The target is uL22, a protein of the large subunit of the bacterial ribosome. The site is the exposed edge of a β-strand, together with the helix that runs beside it.

Target sequence: MAETVARAYAFKVPGSAQKARLLADLVRGTRALQAITMLNVMPQTAARLVSKVIRSAVANAENNMRLNGADLLVKTIMIDEGPSRRGRRYGARGRMKPIKHRSSHITVELAEAER

The 65-residue starting minibinder: PLEEKYPNMKITRELVPFYEDGEDLVEIAAISPVSKEPPEGVSEEEWREYIEEAYREFYEEEKSQ

This is the structural model for those sequences.
């Protein structure tokens, strides 16, 4: 198993973990630069964020570990449920209705691809 | 700060807007060891454990902010 060379996170990303996992499943195991390109053309708001998370990990691998970004794979991408906020009550007749503003945490690990 | 506790890890942080209008800033943080090879006098197992502990502790601390 190739060792992790860099990790990146996004914290308290708006949206449900379930929706973010669909994006994660698309890029897991792919070349990091290909994943970035694919995510950048997708319509979902979260896709651009995931692309930036991967890019941040690639930059660290290149700058700190002196690796070639083209040789990196998305080894791991995991979505954890983050904190939820309950929305404030307001209604025309004072009726209370709880709402949840869901969030998630994204974890990306990169590893070197074998040649 | 975690940078002082884990001097052999490098951490990069940025705030990125989630929506195009600049709303809902999201923190993106990247972390990696300073090198692939363990420092002098540190086994590969000790180095791996150091890195994994740093990853875990960083995630837990940043998540709680």

The binder's second strand pairs with the target's R7, Y9 and F11, while its helix lies across the sheet. All structures and effects here come from computation, not experiment.

The opening round combines E20->F and E52->P. The binder's E20 forms a salt bridge with the target's R48, and its E52 with the target's R7. The swaps are predicted to weaken binding sharply. No reliable pose emerges, so there are no new contacts to read, though a helix-breaking proline is a plausible culprit.

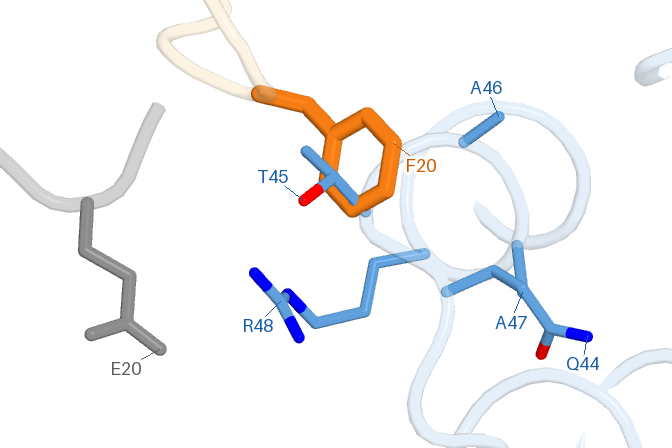
E20->F laid onto the earlier pose near target T45 and R48, with the old side chain gray, the new one orange and target residues blue. The close-ups each come from a single predicted structure, whose polar contacts are dashed; some don't hold up in repeat predictions, and the text doesn't count them.

Next come I28->V and A29->V, on the pairing strand. I28 rests against the target helix at L49, K52 and V53, while A29 hydrogen-bonds through its backbone to target Y9. Predicted binding is about the same, and the starting design stays. V28 reaches only V53, while V29 keeps the pairing and adds target F11. Valine suits a strand, which may explain the tolerance.

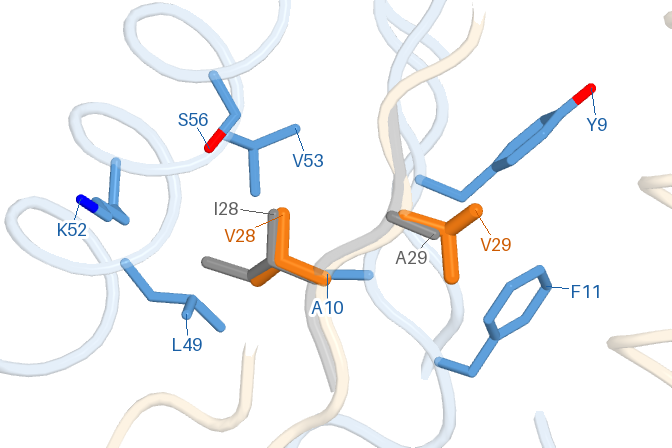
I28->V and A29->V beside target Y9, F11, L49, K52 and V53.

P33->A and R48->N change a proline lying against target M65 and an arginine paired with target E3. Computed binding is far weaker, and the binder finds no dependable placement. Losing either the proline's rigidity or the salt bridge could be responsible.

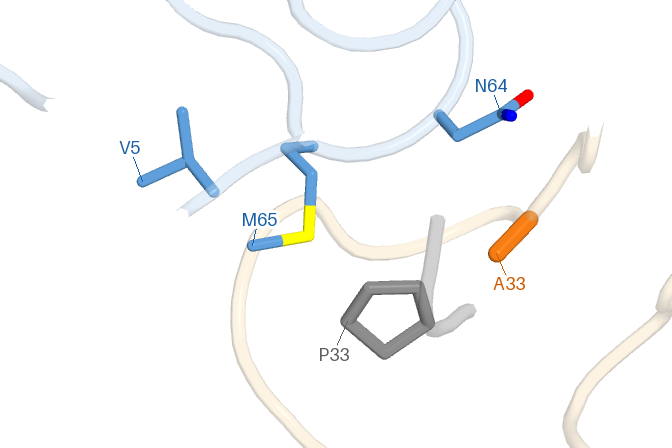
P33->A laid onto the earlier pose, near target N64 and M65.

Y19->W and E27->R alter a loop residue touching target T45 and a strand residue that both pairs with and leans on target F11. The modelled interface binds no differently, so neither is kept. W19 still meets T45, and R27 retains the backbone bond, which needs no particular side chain. The salt bridges from the binder's E20 and E52 disappear at no apparent cost.

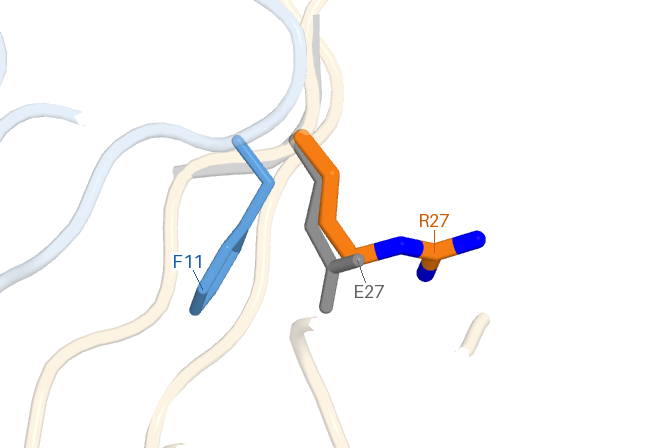
E27->R beside target F11.

E27->Q revisits that partner of F11, while K36->E reverses a charge that pairs with target E112, on a residue also touching target M65. The binder is expected to bind about as tightly, and the swaps are left behind. Q27 keeps the backbone bond, and E36 still meets M65 despite facing a like charge. That salt bridge probably contributes little, as is common for exposed ones.

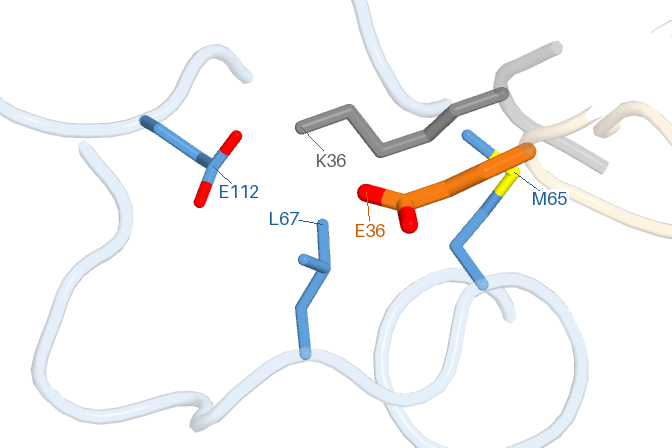
K36->E near target M65 and E112.

The following round pairs E14->Y with Y55->W. E14 has no steady partner, while Y55 lies against target R7 and hydrogen-bonds through its backbone to target Y9. The swaps strengthen predicted binding, and this becomes the working design. Y14 rests on target S56 and hydrogen-bonds to it, while W55 keeps the old contacts and extends to target T4 and A6. Both rings plausibly bury more surface, though their shares cannot be separated.

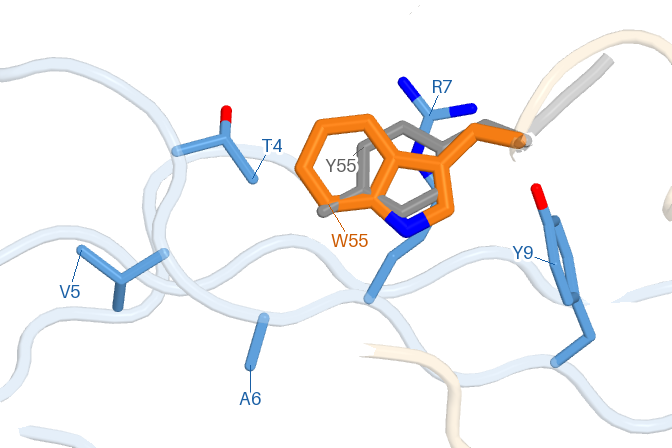
Y55->W with target T4, A6, R7 and Y9.

D24->E lengthens a side chain touching target P14, and I28->V again shortens the one against target L49, K52 and V53. Modelled binding is essentially no different, so the working design stands. E24 still meets P14, and V28 holds only V53, as the binder's V16 picks up L49. Valine appears sufficient at 28.

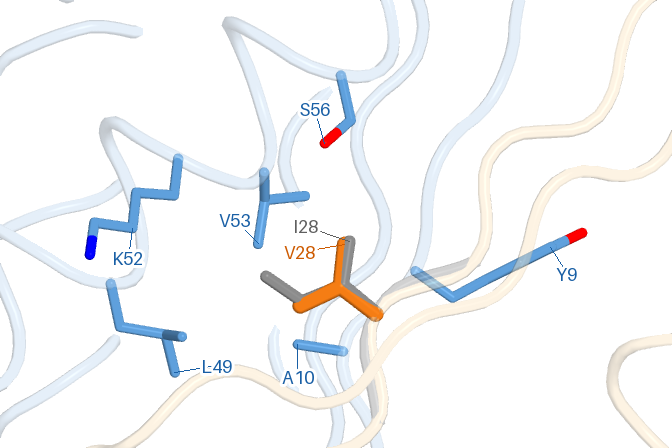
I28->V facing target L49, K52 and V53.

Then come A30->V and E62->L. A30 sits against target S56 and N60, with a backbone hydrogen bond to N60, and E62 lies on target F11. The computation gives tighter binding, and both swaps join the working design. V30 gives up that bond but reaches target A8, while the binder's S32 now bonds to N60. L62 stays on F11. Valine may fill the gap between strand and helix better, and leucine is a more natural neighbor for a phenyl ring; either could supply the gain.

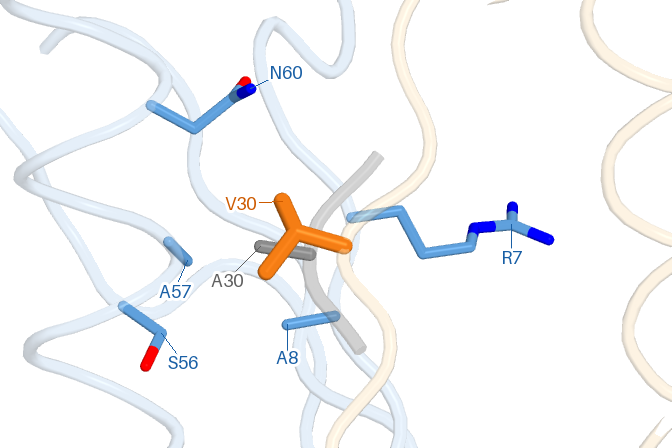
A30->V among target A8, S56 and N60.

V16->F enlarges a residue that grazes target L49, and W55->E replaces the ring over target T4 and R7. The variant is predicted to bind worse and is set aside. F16 spreads over target R48, L49 and K52, and E55 forms a salt bridge with R7. However, 55 loses T4 and its bond to Y9, and the binder's E27 unpairs from F11. The new charge pair may be poor compensation for the indole.

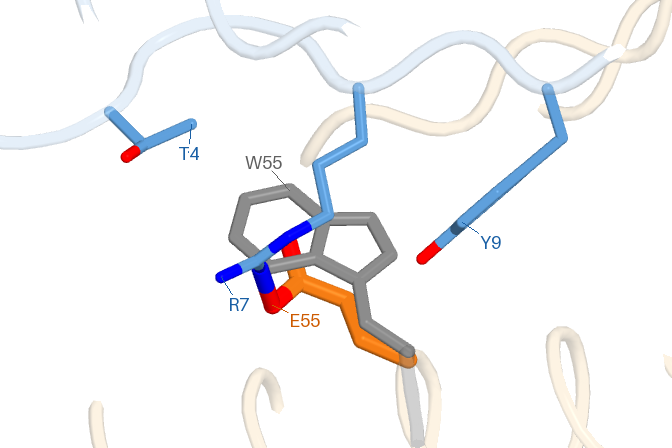
W55->E near target T4, R7 and Y9.

A29->V returns at the position paired with target Y9, alongside V30->Y at the one nestled against target A8, S56 and N60. The binder is expected to bind far less tightly, and both are dropped. V29 behaves as before. Y30 leaves A8 and S56 for target A6, A57 and the backbone of A61, and the binder's S32 loses its bond to N60. Since V29 was tolerated earlier, the likelier problem is a tyrosine too large for its niche.

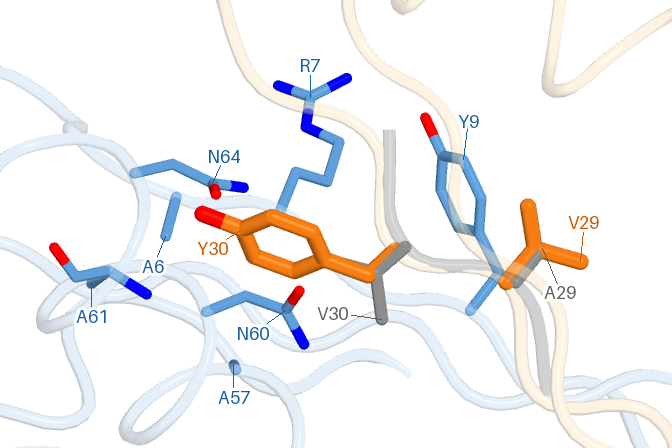
V30->Y and A29->V with target A6, Y9, A57, N60 and A61.

E20->Y changes a residue now without a steady partner, and I28->A trims the one touching target K52 and V53. Together they weaken predicted binding and are not kept. Y20 only brushes target T45, and A28 loses the helix, faintly touching target Y9 and A10. Alanine probably leaves empty the space by V53 that valine could still fill.

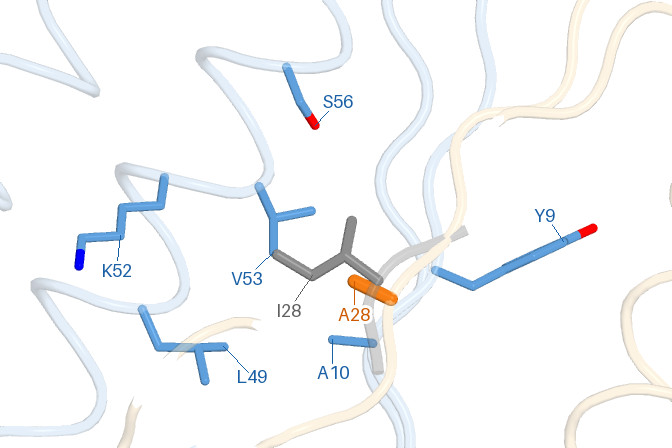
I28->A with target Y9, A10, K52 and V53.

K10->N alters a residue just grazing target N64, while E52->Y removes an acid that pairs with target R7 but sits near target E109. Modelled binding is stronger, and the working design takes both. N10 and Y52 make only glancing contact with N64 and R7, while the binder's Y14 settles back against S56. Relief of repulsion from E109 may help, but the contacts do not really explain the gain.

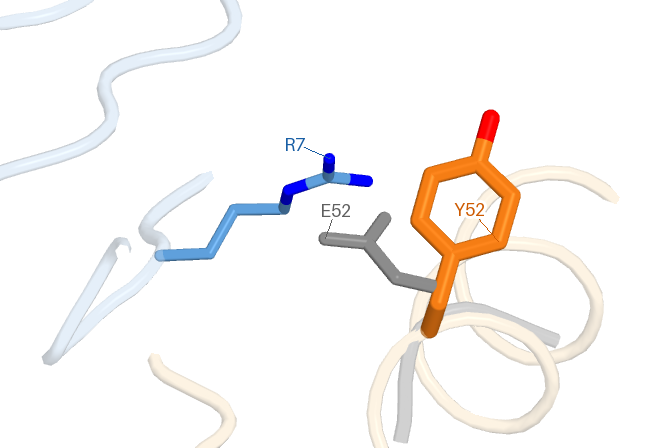
E52->Y beside target R7.

Y14->E and W55->F change the tyrosine on target S56 and the tryptophan over target T4, A6 and R7. Computed binding is much weaker, so neither survives. The binder adopts a different pose, with E14 paired to target K52 and F55 over at target F11 and K12. The original rings may help fix its position.

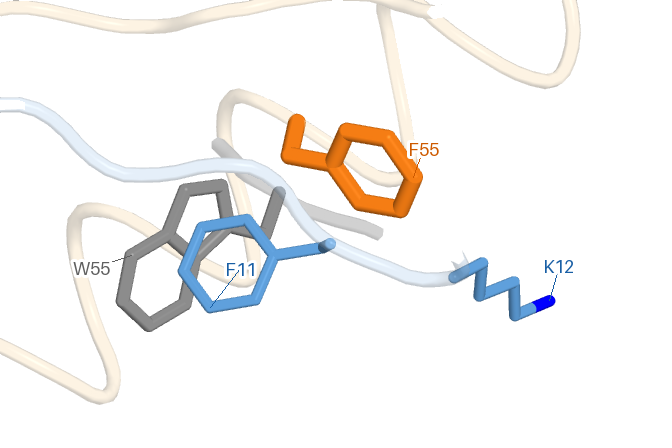
W55->F near target F11 and K12, with the old binder laid onto the new pose.

V26->F enlarges the residue against target V13 and L49, and I31->L changes one that pairs with target R7 and touches Y9. The modelled interface binds far worse, and the pair is discarded. L31 keeps the same partners. F26 adds target A10 and P14, but the binder's F18 loses target V13 and A46, suggesting that the new ring crowds its neighbor out of their shared patch.

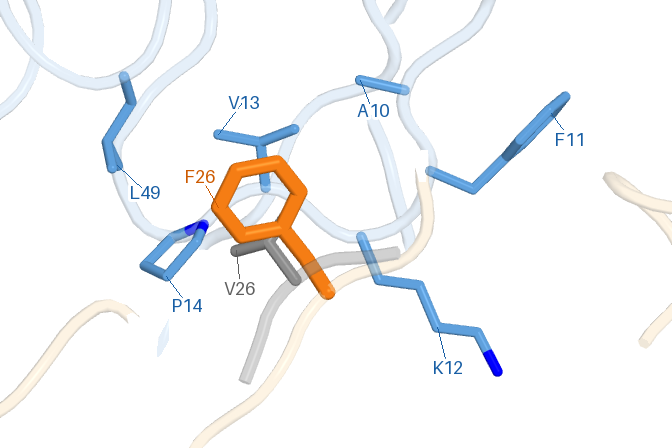
V26->F among target A10, V13, P14 and L49.

Y14->E again removes the ring from target S56, this time with Y59->I, where the tyrosine covers target Y9 and F11 and hydrogen-bonds to D80. The binder is expected to bind much less tightly, and the working design is unchanged. E14 again pairs with K52. I59 touches target R7 and Y9 but loses F11 and D80, while the binder's K63 leaves F11 and H105 for D80. Y14->E has now featured in two large drops, which makes it suspect, though lost aromatic packing at 59 could matter as much.

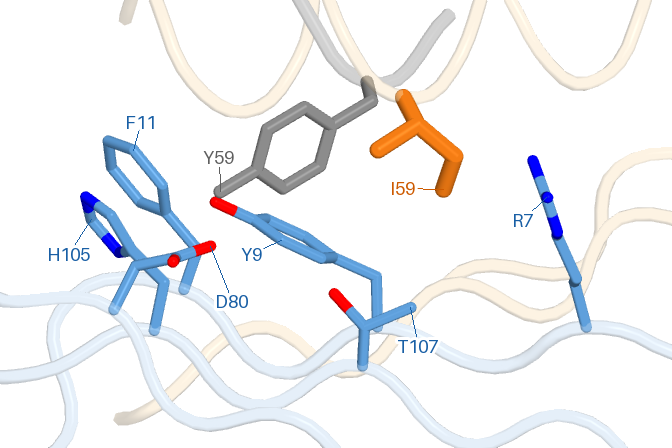
Y59->I with target R7, Y9, F11 and D80.

F18->M changes the ring surrounded by target V13, P14, T45, A46 and L49, and I28->L reshapes the residue against target K52 and V53. The swaps weaken predicted binding and are not adopted. M18 keeps the same neighbors, L28 trades K52 for target A10, and the binder's Y14 packs less closely on S56. A flexible methionine may fill the patch less well, or leucine may suit the strand less than a β-branched residue.

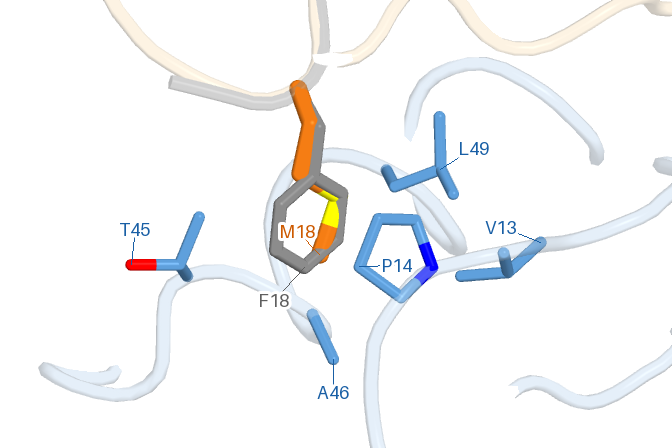
F18->M among target V13, P14, T45, A46 and L49.

The best design overall carries K10->N, E14->Y, A30->V, E52->Y, Y55->W and E62->L. It has a confidently modelled interface and is predicted to bind far better than the start.

Its sequence: PLEEKYPNMNITRYLVPFYEDGEDLVEIAVISPVSKEPPEGVSEEEWREYIYEAWREFYEELKSQ

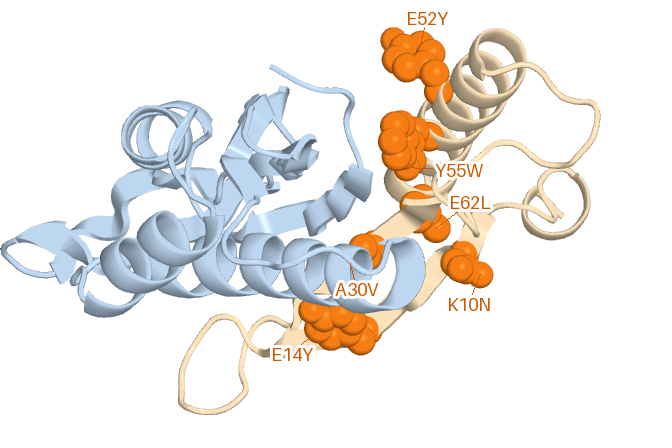
The final complex, with the target pale blue, the binder pale orange and the changed side chains as orange spheres.

Bearing in mind that swaps came in pairs, the predictions favor a binder whose residues 27, 29 and 31 pair with the target's edge strand. Toward the target helix they favor modest β-branched side chains: valine at 26 and 30, and isoleucine or valine at 28. Around that strand they favor rings, with the binder's F18 in the patch by target V13 and L49, Y14 on S56, W55 over T4 and R7, and Y59 across Y9 and F11, joined on F11 by a nonpolar L62. The binder's P33 and R48 are worth retaining, whereas its salt bridges from 20, 36 and 52 look dispensable. The changes to avoid are bulky rings at 26 or 30, alanine at 28, proline in the helix, and acids in place of the rings at 14 or 55.